# Substitutions in a minibinder against PerR

The target was the peroxide-responsive repressor PerR: MIANNSKNTRRSSRQRKRILALLQESEIHPTADWIYAQLKPEFPHLSLGTVYRNLAILTDQGLVKKIQSGSTFDRFEARVNPHYHLICTRCDTISDLELPIYKEINDRAGRMTDFQIQEHRINFYGLCSSCRGLKTDT

The starting design, and our first lead, was a 67-residue minibinder: MRRRRRRRYYRRQYEELERLVARRDPQPVDRLFERVYRYLLRHPESRHDEYFRRFYDLYWEFARRNQ

Computed backbone of the complex, before any changes:
């Protein structure tokens, strides 16, 4: 078992590096299934379970964030610095909003509670331009 | 009704996942997860099913803890 553990550790490390690189290069907020599909040709024995395990490791390491959008499928990003998201309630597309973090809201919340406020997260929910009723032929 | 059939499917898979994670053996857990995820891909309208959500959350926590 010891020799098998060494080989599995090296393979898992390479796969995890490639997952992180995909997320760092991506301007989308991919699902695990998308990542799996991109890497399957490079790693023919890659399983979806392995992708999820590596995403969990990367998330625990603070290199990746799982986006809490309320959709059934989690989305992932390598942009770990705080930022806000726009979520389309019709098609579930996710975009980054480059509104600077409003840190004063933490101070305001802190004056209302005994909690030590450490962070806040904001998702804005609405309709993207496609779902607002803009037609492709207008 | 196809929706009720899919709800029963996901409930059974969630219950099976509960049993498998209690054994702490990742291989059967990963195999079950993959089968259920492929089923969801074939039936994407069921992606909001509450038992699938519970199934997914349980799998994610197991994957985090059994690295």
């Amino acid at each position: 078992m010891i020799a098998n553990n060494s080989k599995n550790t090296r393979r898992s490390s390479r796969q995890r590096k490639r997952i992180l690189a995909l997320l760092q290069e991506s301007e989308i907020h991919p699902t695990a299934d998308w990542i799996y599909a991109q890497l399957k040709p490079e790693f023919p024995h890659l399983s979806l379970g392995t992708v999820y395990r590596n995403l969990a490791i990367l998330t625990d390491q603070g290199l990746v964030k799982k986006i809490q959008s309320g959709s059934t499928f989690d989305r992932f990003e390598a942009r770990v610095n705080p930022h806000y998201h726009l979520i389309c309630t019709r098609c579930d597309t996710i975009s980054d909003l480059e509104l600077p973090i409003y840190k004063e809201i933490n101070d305001r919340a802190g004056r209302m509670t005994d909690f030590q406020i450490q962070e806040h997260r904001i998702n804005f929910y609405g309709l993207c331009s496609s779902c607002r009723g803009l037609k492709t032929d207008t | 009704m196809r929706r009720r059939r899919r709800r029963r499917y996901y409930r059974r898979q969630y219950e099976e996942l509960e049993r498998l994670v209690a054994r702490r053996d990742p291989q059967p857990v990963d195999r079950l997860f993959e089968r259920v995820y492929r089923y969801l891909l074939r039936h994407p309208e069921s992606r909001h099913d509450e038992y699938f959500r519970r199934f997914y959350d349980l799998y994610w926590e197991f994957a985090r803890r059994n690295q």

Let's begin with the site. The binder's helix 2 lay against target D33, L48, Y52 and F73, while helix 3 met target Y52 and R53 and set W60 among target Y52, A56, T59, K66 and F76. A binder loop touched target T72. Every structure and outcome here was computed, and none was measured experimentally.

## F to A at position 33, R to K at position 64

In this mutant, binding was predicted to be disfavoured. Binder F33 had rested on target Y52, and binder R64 had paired with target D60. The mutant could not be placed reliably; losing the ring was a plausible cause, though not an isolated one.

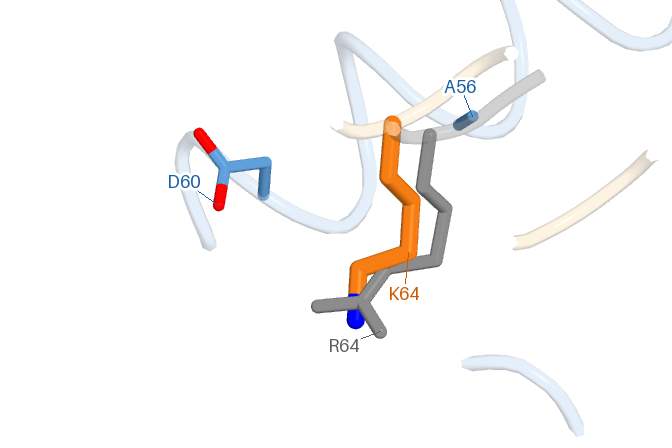
R to K at position 64 near target A56 and D60, with the old side chain gray, the new orange and target residues blue. Dashes in these pictures mark polar contacts in a single prediction; the discussion ignores those that don't recur across predictions.

## R to K at position 47, Q to S at position 67

With this pair present, the modelled grip held about steady, and the current lead stayed. Lysine kept arginine's contacts with target T72. Serine still touched target I57 but lacked the hydrogen bond to target D60, which therefore seemed dispensable.

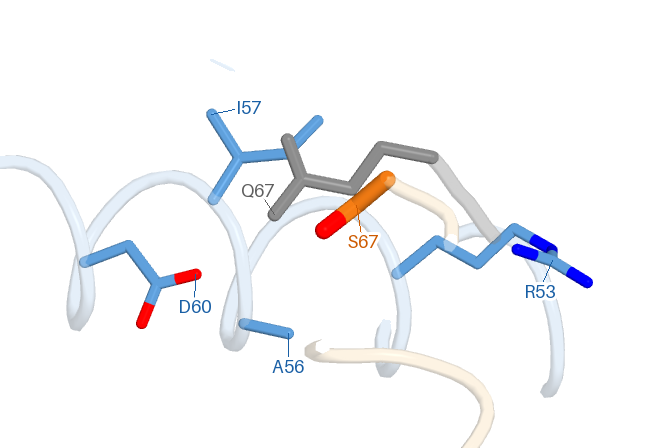
Q to S at position 67, near target I57 and D60.

## R to Q at position 47, A to L at position 63

Introducing these raised predicted binding greatly, and the mutant became the current lead. Leucine reached target Y52 as well as R53, perhaps filling space alanine had left. Glutamine kept the backbone hydrogen bond to target T72, and the binder's own R53 gained bonds to the backbone of target S71 and T72. Neither substitution could take sole credit.

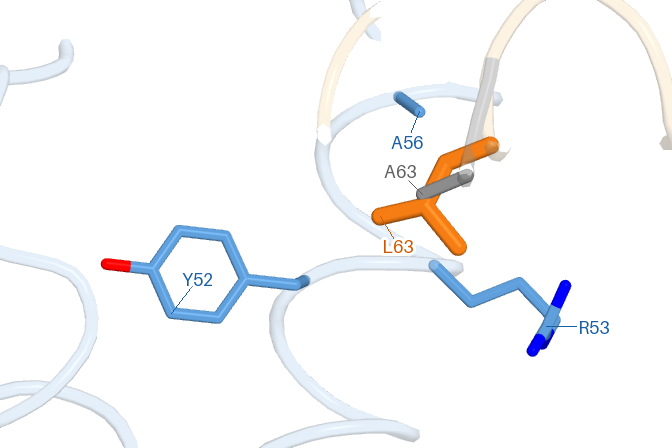
A to L at position 63, near target Y52, R53 and A56.

## P to A at position 28, L to V at position 63

Here the computed interaction was disfavoured. Position 28 had no lasting contact either way. The shorter valine lost target Y52, suggesting that reach mattered, although binder R53 also lost its polar contacts.

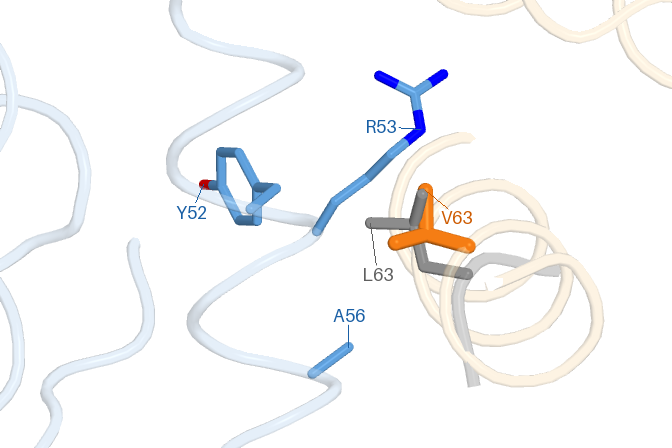
L to V at position 63, near target Y52, R53 and A56.

## D to E at position 30, Y to V at position 59

With both present, the predicted hold loosened sharply. Glutamate kept the salt bridge to target R53, and valine still met target Y52. Elsewhere, binder F33 left target L48 and binder R53 lost its bonds to the target backbone, but other contacts appeared, leaving so large a drop only partly explained.

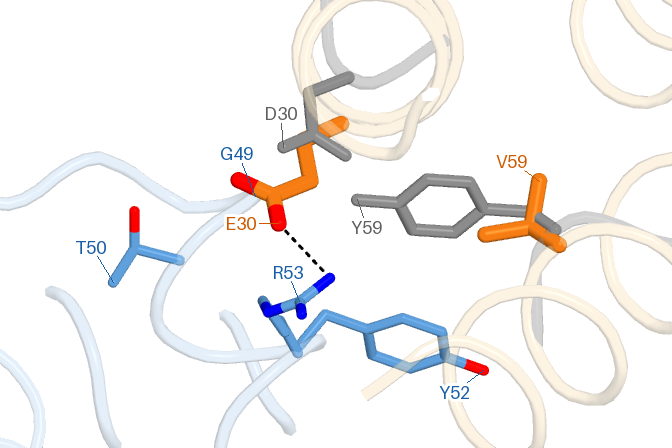
D to E at position 30 and Y to V at position 59, near target G49, Y52 and R53.

## R to A at position 65

Introducing alanine left predicted binding essentially intact, and it was not kept. Neither side chain consistently touched the target.

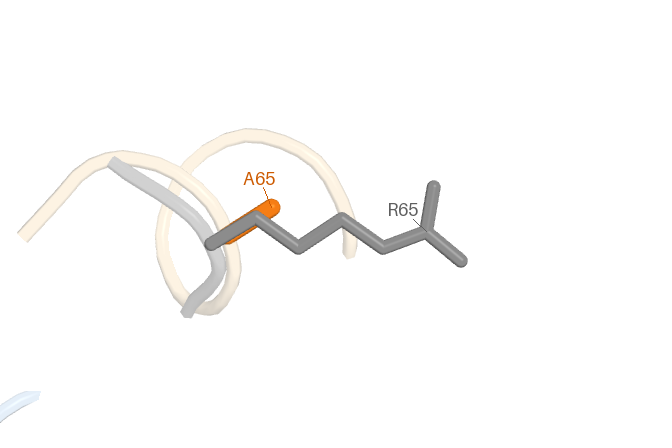
R to A at position 65, with no target residue nearby.

## R to F at position 53

With phenylalanine, binding was disfavoured in the model. The binder's arginine had bonded to the backbone of target S71 and T72 and formed a salt bridge with target D74. A nonpolar ring could do neither, and merely leaned on target T72.

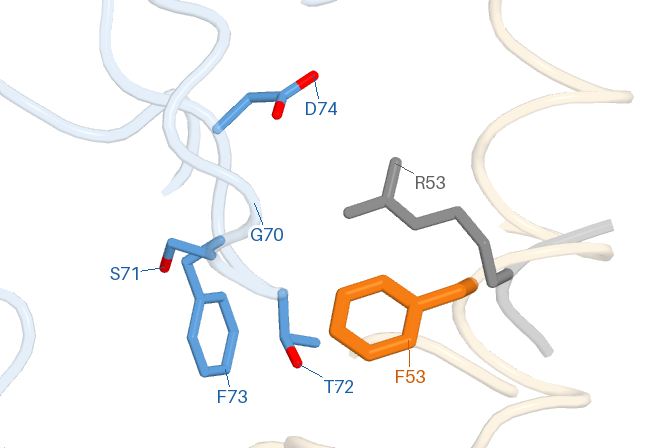
R to F at position 53, near target S71, T72 and D74.

## E to H at position 34

Once histidine was present, the computed hold loosened. Glutamate had accepted a hydrogen bond from the backbone of target G49, whereas histidine found no stable partner. Binder R53's polar contacts also disappeared, which may have added to the cost.

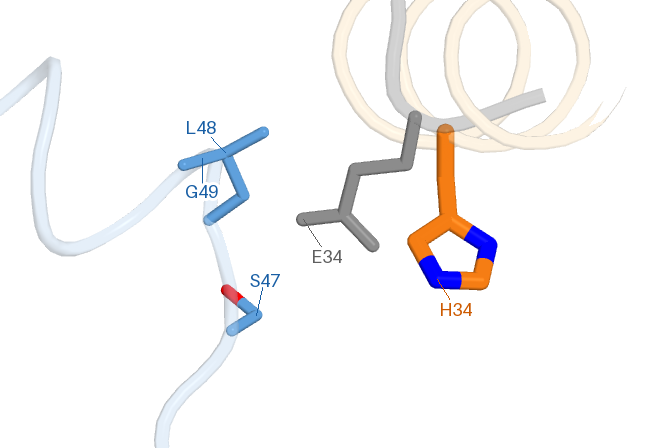
E to H at position 34, near target S47, L48 and G49.

## P to E at position 26

Introducing glutamate left expected binding about the same, so the current lead stood. Proline had only grazed target R53, and glutamate formed a salt bridge with it. However, binder E34 lost its bond to target G49, possibly cancelling the gain.

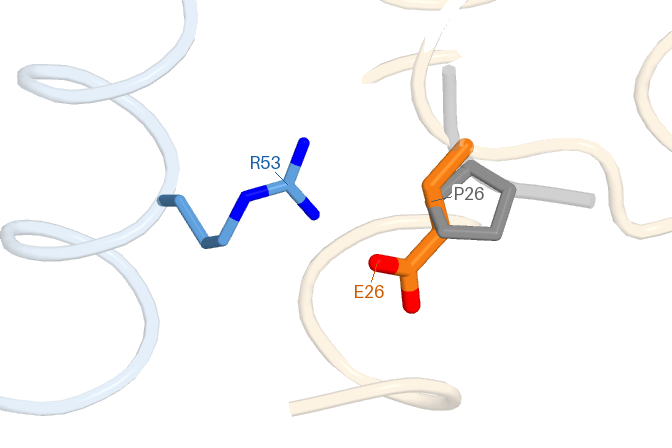
P to E at position 26, near target R53.

## F to V at position 52, W to D at position 60

For this mutant, the predicted interaction was strongly disfavoured. Valine still touched target T72. Aspartate traded tryptophan's broad packing for a salt bridge with target K66 and sat near the like-charged target D74. Lost packing and repulsion probably outweighed the new pairing.

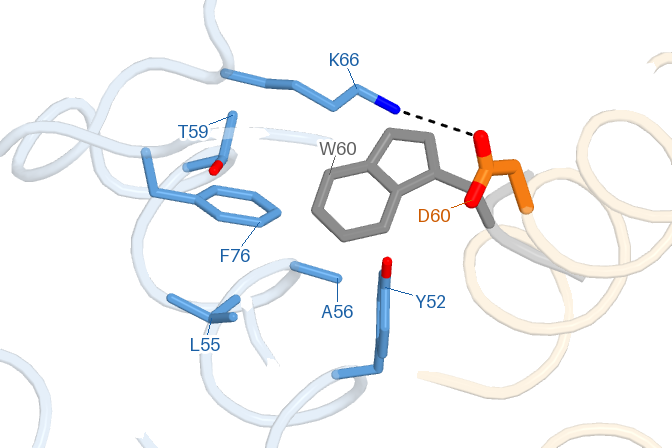
W to D at position 60, near target Y52, K66 and F76.

## F to Y at position 33, E to N at position 34

With these in place, the modelled grip loosened drastically. Binder F33 had lain against target L48 and Y52, and binder E34 had bonded to target G49. No dependable arrangement emerged, so contacts could not tell us whether the added hydroxyl or the shorter, neutral amide was responsible.

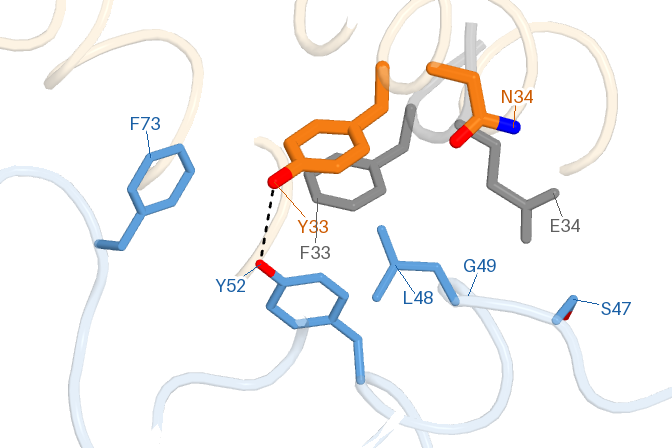
F to Y at position 33 and E to N at position 34, near target L48, G49 and Y52.

## P to Y at position 26, W to Y at position 60

Introducing these tyrosines lowered predicted binding steeply. Position 26 still only brushed target R53. At position 60, the smaller ring lost target L55, T59 and F76, suggesting that being aromatic was not enough. Binder E34 and R53 lost polar contacts too.

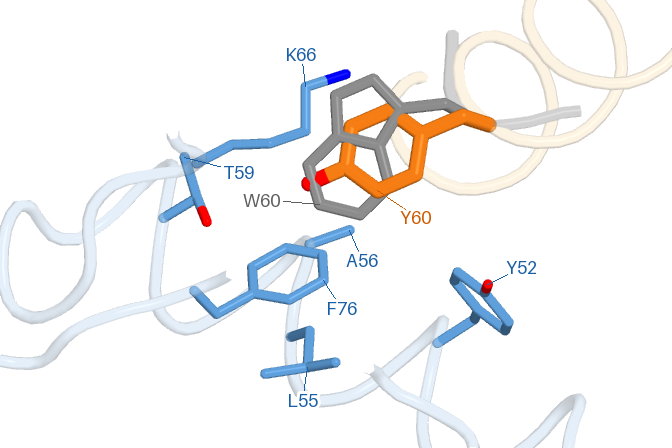
W to Y at position 60, near target Y52, L55, T59 and F76.

## R to W at position 38

With tryptophan, the computed interaction was favoured, and this mutant became the current lead. Arginine had made no persistent contact, but the broad ring settled against target D33, Y36 and L48, apparently extending the interface. Binder Y37, L41 and F52 also gained packing.

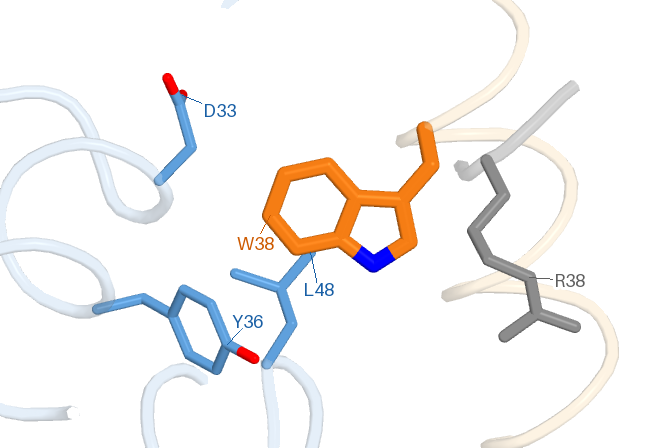
R to W at position 38, near target D33, Y36 and L48.

## W to L at position 60, R to Y at position 64

With this pair present, the predicted hold loosened severely, and no trustworthy placement remained. The substitutions removed both the large ring beside target F76 and the charge opposite target D60; either loss could have contributed.

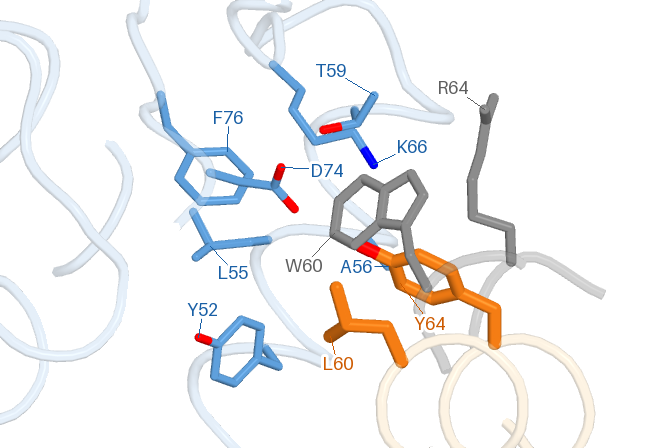
W to L at position 60 and R to Y at position 64, near target Y52, K66 and F76.

## R to T at position 2, R to A at position 23

Introducing these raised predicted binding, and both entered the current lead. Neither position 2, near the chain's start, nor position 23, in helix 1, steadily engaged the target before or after. The contacts did not explain the gain.

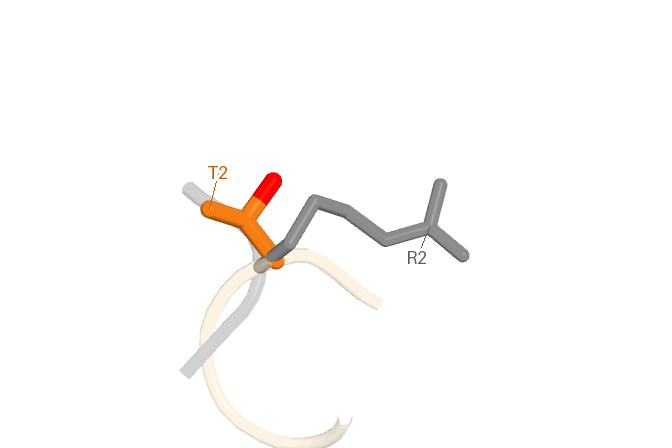
R to T at position 2, with no target residue nearby.

## Q to R at position 47

Under this reversal, modelled binding was largely unaffected, and glutamine stayed. It had rested on target T72, which arginine only skimmed. That hinted that binder L63 had mattered more in the earlier pair.

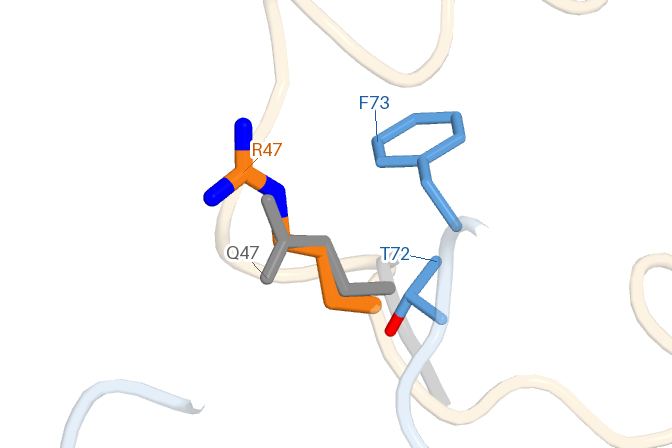
Q to R at position 47, near target T72 and F73.

## L to A at position 40

With alanine present, the predicted hold tightened, and the substitution was kept. Like leucine, it touched target F73. Binder Q47 gained hydrogen bonds to target S71 and the backbone of target T72, so the smaller side chain may have let the loop settle.

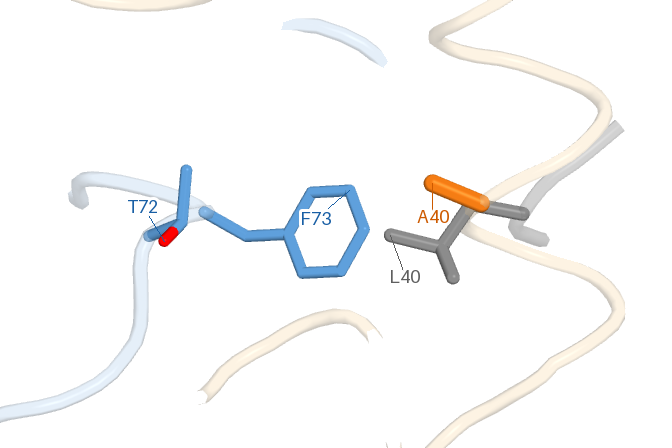
L to A at position 40, near target T72 and F73.

## What PerR wanted from a binder

That mutant was the best overall, predicted to bind far better than the start through a confidently modelled interface. It carried the new residues T2, A23, W38, A40, Q47 and L63.

Its sequence was: MTRRRRRRYYRRQYEELERLVAARDPQPVDRLFERVYWYALRHPESQHDEYFRRFYDLYWEFLRRNQ

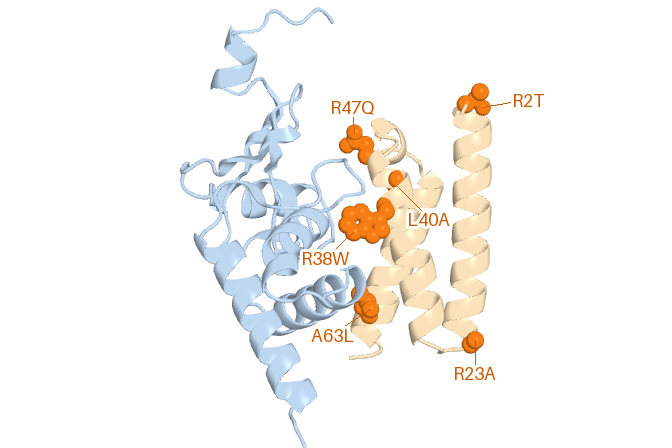
The final complex, with the target pale blue, the binder pale orange and substituted side chains as orange spheres.

So what should we take away? The predictions favoured large nonpolar surfaces on the binder: W60 spanning target Y52, L55, T59 and F76, W38 against target Y36 and L48, and probably F33, Y59 and L63 around target Y52. Of these, only position 38 was tested alone. At position 40, small alanine fared better than leucine.

They also favoured specific polar partners: binder R53 for target D74 and the neighbouring loop backbone, and binder E34 for the backbone of target G49. Binder D30 and R64 retained salt bridges to target R53 and D60, while binder positions 47, 65 and 67 tolerated change.

The changes to avoid, on these predictions, were replacing binder R53 or E34 with side chains that lost those bonds and, judging from paired substitutions, altering F33 or shrinking Y59, L63 and especially W60.